# A minibinder on the helical surface of L-rhamnose mutarotase

The starting design is a 76-residue minibinder that lays its first two helices across an alanine-rich patch of its target, L-rhamnose mutarotase, with a third helix also reaching the surface.

Target sequence: MNRYCFLLTVRPELLDEYRARHAAVWPEMLRALADAGWHNYSLFARPDGLVVGYVEAEDLAAAQAAMATTAVNARWQAEMGRFFVGLDGQRPDEGFELLDEIFNLDGQLAATNAAH

Starting binder: GPSALTEEQKNYLRKVLAKNSKKTLLKVKRFAVRNLPDDALQELIDLIRKDLSSPDAQEVAAEMQAALDEQKRRNQ

A model of the two together, with the target as the first chain:
Amino acid sequence: MNRYCFLLTVRPELLDEYRARHAAVWPEMLRALADAGWHNYSLFARPDGLVVGYVEAEDLAAAQAAMATTAVNARWQAEMGRFFVGLDGQRPDEGFELLDEIFNLDGQLAATNAAH
Amino acid sequence: GPSALTEEQKNYLRKVLAKNSKKTLLKVKRFAVRNLPDDALQELIDLIRKDLSSPDAQEVAAEMQAALDEQKRRNQ
Repeated sequence: MNRYCFLLTVRPELLDEYRARHAAVWPEMLRALADAGWHNYSLFARPDGLVVGYVEAEDLAAAQAAMATTAVNARWQAEMGRFFVGLDGQRPDEGFELLDEIFNLDGQLAATNAAH
Repeated sequence: GPSALTEEQKNYLRKVLAKNSKKTLLKVKRFAVRNLPDDALQELIDLIRKDLSSPDAQEVAAEMQAALDEQKRRNQ
């Protein structure tokens, strides 16, 4: 299981609506995400429109490709597109910025234990 | 009849699948066989056959087709 952290920028004037859309995500979308291998998936938002996503998956590229095969994801991404800044025709699930992981406590604890 | 996948979704899939390894394509196969309705699965198979030229992609598409054919046989 690998960890991923990513950034998107939501139009600040639409942030409240963006939050409301995520308060009760479509059940079909939730099932598709789970079946595609998305785990512990959270979105965090700053008032200025910065959104930070955290997710765990065995293979994020495979999880993204699996979602891309579904009609529910196509509908969801079409509805979400207007919230974001600077995507240049990319869908939100294509255009996000991945960050490098610089620290994980459990990983370093496990490495310490294995050394002994 | 109308396509289960839109042309926009097909374009996105072509970009995503072209960049992926056989390992990734096998995971997509497992997901798609389990979760897609038959008409959407057939369109995905056709897209891979037509637009992804690698031998690995063609092998994965053949496996998907065999699974779909078996599902159709069971549902008769």

All structures and binding outcomes here are computed predictions, not laboratory measurements.

On binder helix 1, Y12, L13 and V16 cover target A65, A68 and T69, while E8 and K15 form salt bridges with target R91 and E94. On helix 2, T24 and K27 engage target D59, and F31 rests against target D35, A36, A66 and T70. Each design below is compared with the parent sequence, meaning the best one so far.

## Helix 2 and the contacts near target R91

With V28->M + N35->S, the binder is predicted to hold the target less tightly. In the parent sequence, these helix 2 residues lie against target A65 and D35, respectively. The variant cannot be placed reliably, so its contacts are unknown. Methionine may be too long or serine too short, but the two effects cannot be separated.

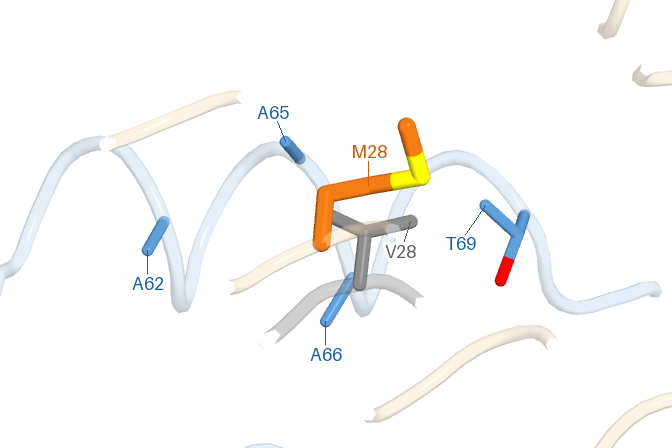
V28->M is shown beside target A62, A65, A66 and T69, with the old side chain gray, the new one orange and target residues blue. Throughout, dashed lines are the polar contacts of just the one model drawn; the discussion ignores those that don't recur across predictions.

The sequence containing E8->L + L13->F binds more loosely in the prediction. On helix 1, E8 pairs with target R91, and L13 sits against target A68 and T69. Leucine cannot keep the salt bridge, and phenylalanine may crowd the surface. Without a dependable model of the new complex, either could be responsible.

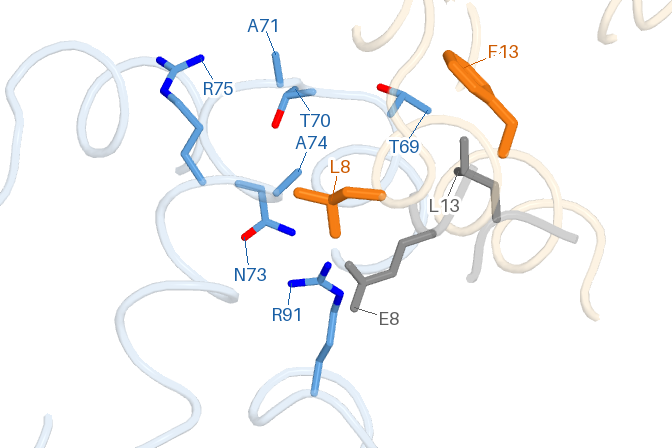
E8->L + L13->F is overlaid on the parent's pose, near target T69, T70, A74 and R91.

There is reason to expect that E8->K alone makes binding stronger. K8 gives up the salt bridge to target R91 and finds no stable partner. Elsewhere, binder L5, L13 and T24 gain packing against target T69, A65 and D59, respectively, while binder K27 loses its salt bridge and V28 leaves target A65. The benefit may come from this resettling, and the R91 bridge is evidently dispensable. K8 is carried forward.

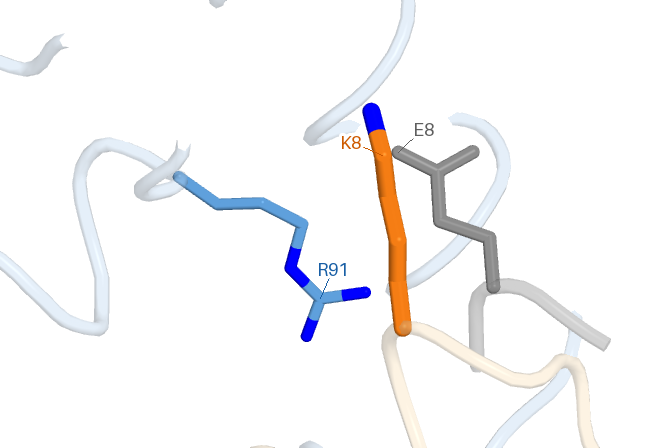
E8->K is shown with target R91.

## Helix 2 between target D59 and D35

Here T24->S sharply lowers predicted binding. Binder T24 hydrogen-bonds to target D59 and nestles against D59, A61 and A62. Serine keeps the hydroxyl but lacks the methyl group, and the variant has no well-defined placement. This parent sequence may depend on the packing that the methyl supplies.

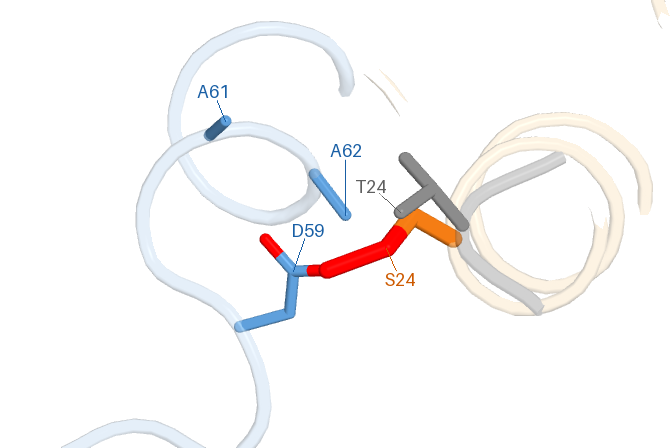
T24->S is shown with target D59, A61 and A62.

Modeling suggests that N35->H greatly loosens binding relative to the parent sequence. Binder N35 only grazes target D35. A bulkier imidazole ring might fit poorly there, but its position is uncertain, and so light a contact does not explain so large a loss.

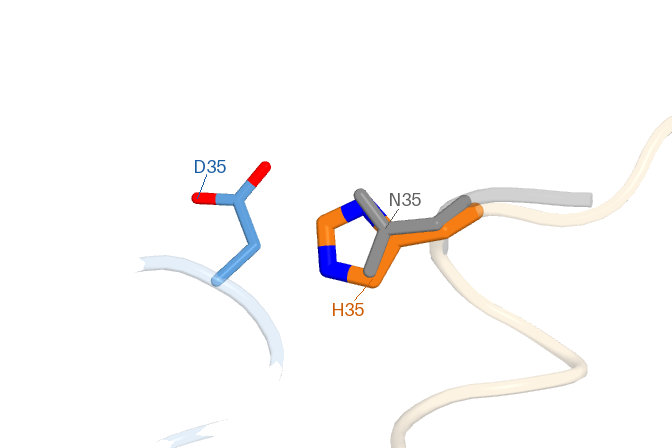
Binder N35->H is shown beside target D35.

With F31->I, the binder appears in the model to bind far less tightly. The F31 ring spans target D35, A36, A66 and T70, bridging separate stretches of the target chain. Isoleucine is also hydrophobic, but it is shorter and branched, and probably cannot cover the same area. No convincing complex emerges.

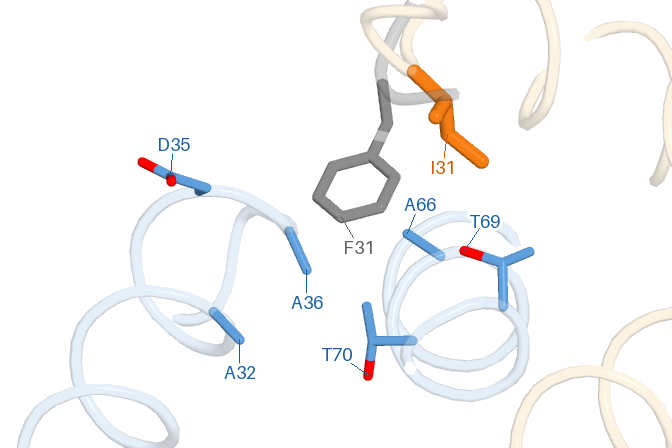
F31->I is overlaid on the parent's pose, among target D35, A36, A66 and T70.

## Side chains around target T69, T70 and D35

The sequence containing Q9->V is predicted to bind much more loosely. From helix 1, Q9 hydrogen-bonds to the backbone of target A68 and T70 and touches A74. The new contacts are unresolved, but valine has neither the reach nor the amide for those bonds, which plausibly accounts for the loss.

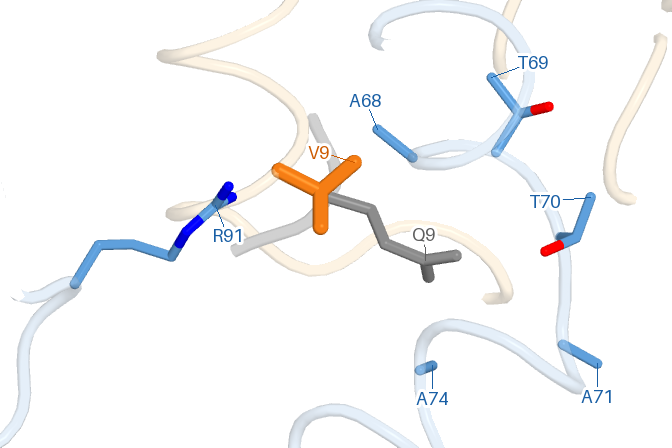
Q9->V is shown with target A68, T70 and A74.

We can expect K15->E + L36->M to make binding much weaker. In the parent sequence, K15 on helix 1 no longer has a lasting contact, while L36, in the loop after helix 2, leans on target T69. Glutamate might repel target E94, and flexible methionine might pack less well. The variant's placement is unclear, and neither replacement is isolated.

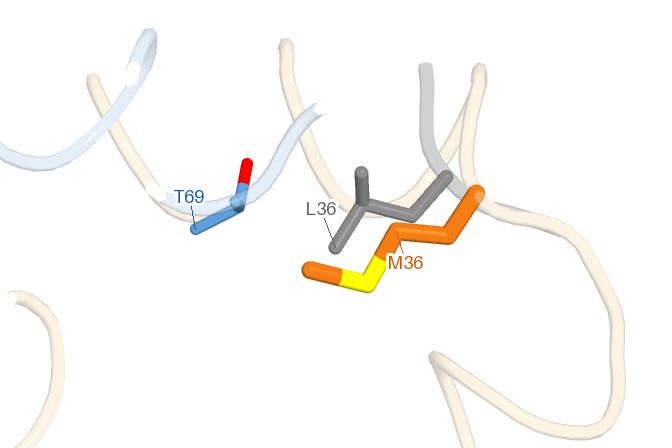
L36->M is overlaid on the parent's pose, beside target T69.

Here N35->T lowers computed binding steeply. The faint contact of binder N35 with target D35 gives way to no reliable arrangement. Threonine branches close to the backbone and may disturb the end of helix 2. Since histidine also fares badly, asparagine may suit the local conformation, although the contacts do not establish this.

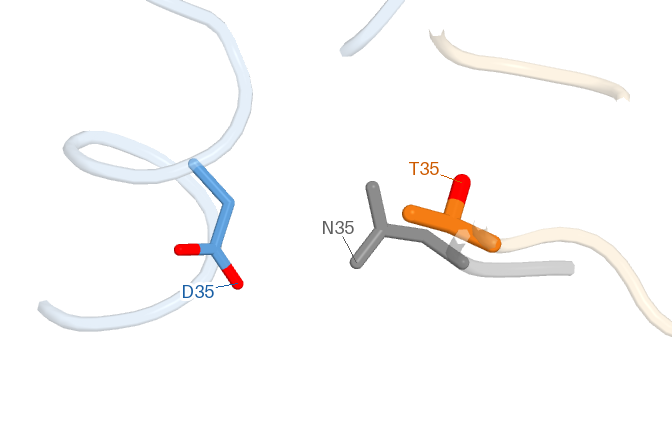
Binder N35->T is shown next to target D35.

The model suggests that L36->F loosens binding considerably. Binder L36 meets target T69 with a compact aliphatic side chain. A rigid aromatic ring may be too large for that space, though the variant yields no trustworthy geometry to confirm it. The parent sequence still carries only E8->K.

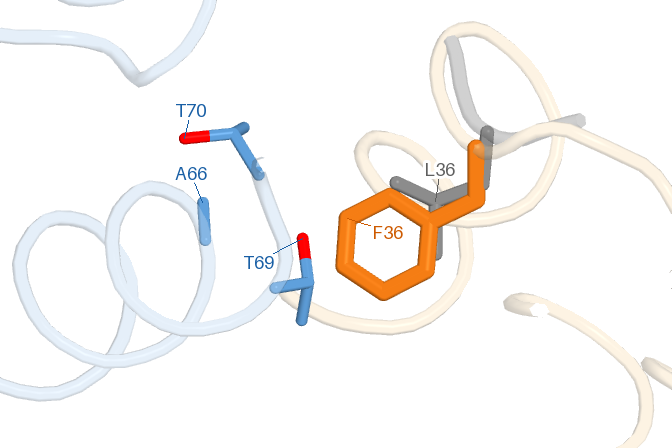
L36->F is overlaid on the parent's pose, near target A66, T69 and T70.

## The binder's loops and the contact with target D59

With N20->M, the binder is predicted to bind more tightly. In the loop between helices 1 and 2, N20 merely brushes target A61, whereas M20 settles against it. A long, nonpolar side chain is likely a better partner for alanine's methyl group than a polar amide is. M20 joins the parent sequence.

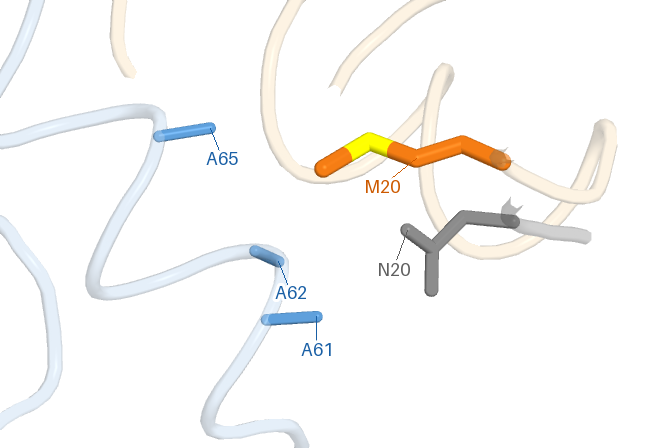
N20->M is shown with target A61, A62 and A65.

The sequence containing L5->Y binds far more loosely in the model. L5, in the loop before helix 1, rests on target T69, and the tyrosine variant finds no clear seat. The larger ring may be hard to accommodate in this parent sequence.

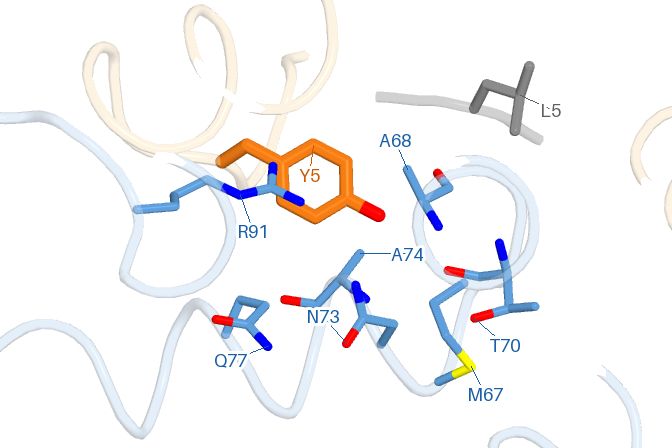
L5->Y is overlaid on the parent's pose, near target A68, T70, N73 and A74.

There is reason to expect that T24->S + R49->F strengthens binding. S24 keeps the hydrogen bond to target D59 but loses threonine's packing, and binder L36 gains contact with target T70. Position 49, on helix 3, has no persistent target contact before or after.

Serine alone is strongly unfavorable in the earlier design, so M20, F49 or both may make it acceptable. M20 does cover target A61, which S24 leaves, but no design isolates the cause. Both replacements are kept.

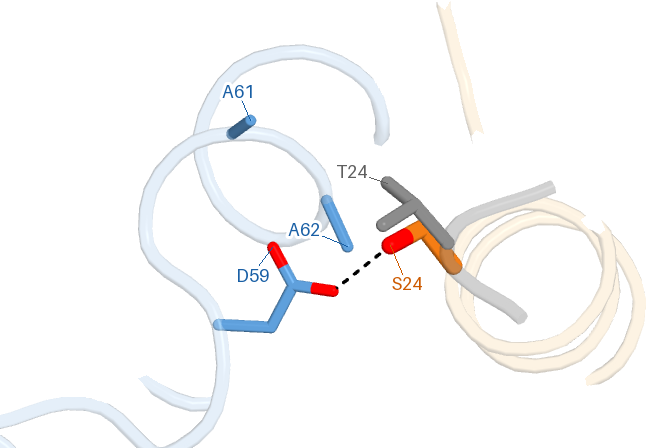
T24->S is shown beside target D59, A61 and A62.

Here L5->Y, made in the updated parent sequence, raises predicted binding. Y5 keeps the packing against target T69 and adds a hydrogen bond to its backbone. Binder K8 also gains a bond to the backbone of target G89, while binder Q9 loses its contacts with target A68, T70 and A74.

The two tyrosine designs differ only at binder positions 24 and 49, so those replacements may shift the binder enough to admit the ring. Y5 is carried forward.

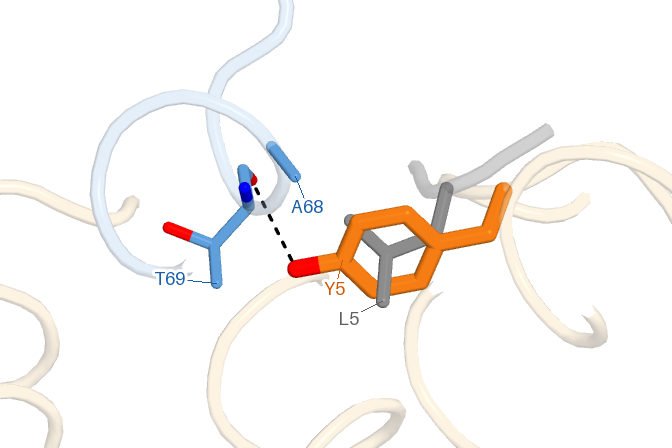
L5->Y is shown with target A68 and T69.

## Helices 2 and 3 over target T69 and T70

Modeling suggests that L44->R greatly loosens binding. From helix 3, L44 joins binder Y5 and L36 around target T69. The variant has no dependable placement, but arginine would bring a long, charged side chain into this largely nonpolar cluster, probably at a cost in both fit and hydration.

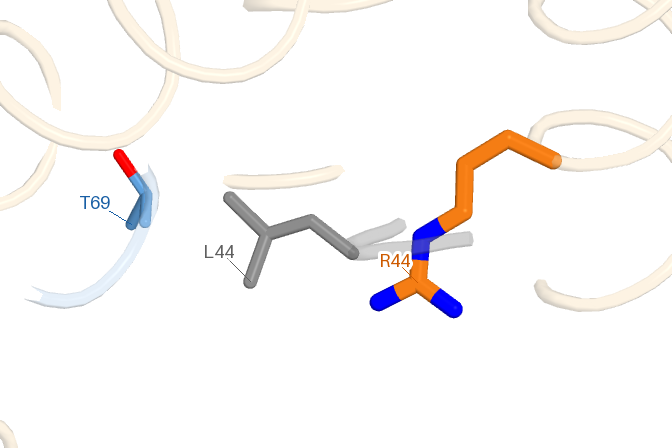
L44->R is overlaid on the parent's pose, beside target T69.

With F31->V, the binder is expected to bind much less tightly. F31 still spans target D35, A36, A66 and T70 in the parent sequence, and the valine complex is poorly defined. As with isoleucine, a smaller branched side chain seems unable to substitute for the broad ring.

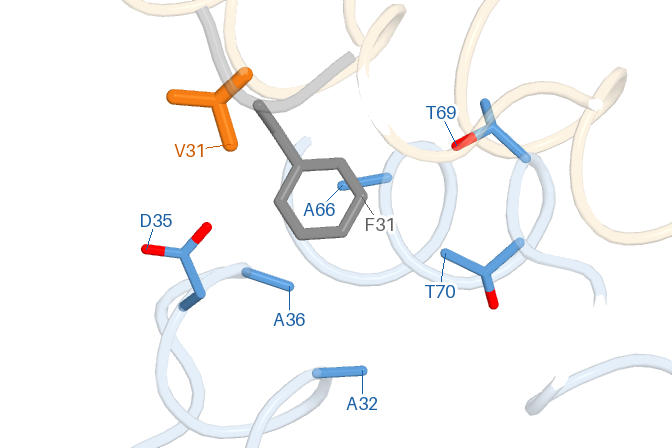
F31->V is overlaid on the parent's pose, among target D35, A36, A66 and T70.

## The whole interface

The best design carries L5->Y + E8->K + N20->M + T24->S + R49->F. Its predicted binding is far better than that of the starting design, and its interface is modeled with confidence.

Final binder: GPSAYTEKQKNYLRKVLAKMSKKSLLKVKRFAVRNLPDDALQELIDLIFKDLSSPDAQEVAAEMQAALDEQKRRNQ

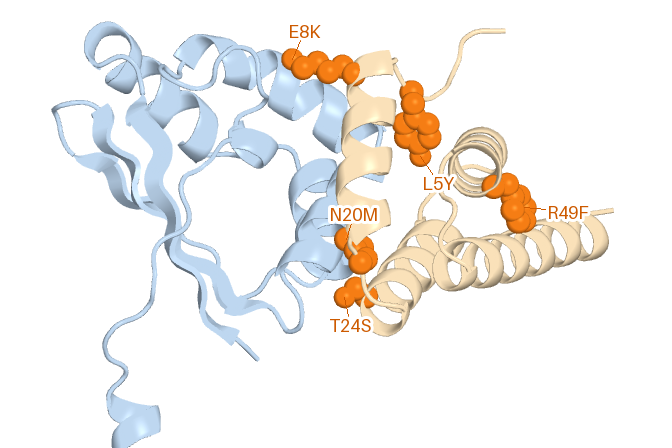
The final complex is shown with the target pale blue, the binder pale orange and the side chains that differ from the start as orange spheres.

The predictions favor nonpolar cover for the target's alanines and threonines. Binder F31 supplies a broad aromatic ring, L36 and L44 supply aliphatic packing at target T69, and flexible M20 reaches target A61 and A65. Binder Y12 and L13 cover target A68, while K27 and V28 lie against target A62, though none of these four is varied alone.

Around that patch, the favored design makes hydrogen bonds from S24 to target D59, from N35 to target D35, and from Y5 and K8 to the target backbone. Serine at 24 and tyrosine at 5 are favored only in suitable company, and glutamine at 9 is preferred to valine while its backbone bonds are present.

The predictions argue against small branched residues at binder position 31, phenylalanine at 36, arginine at 44, and histidine or threonine at 35. They also caution against assuming that a replacement behaves the same way in every parent sequence.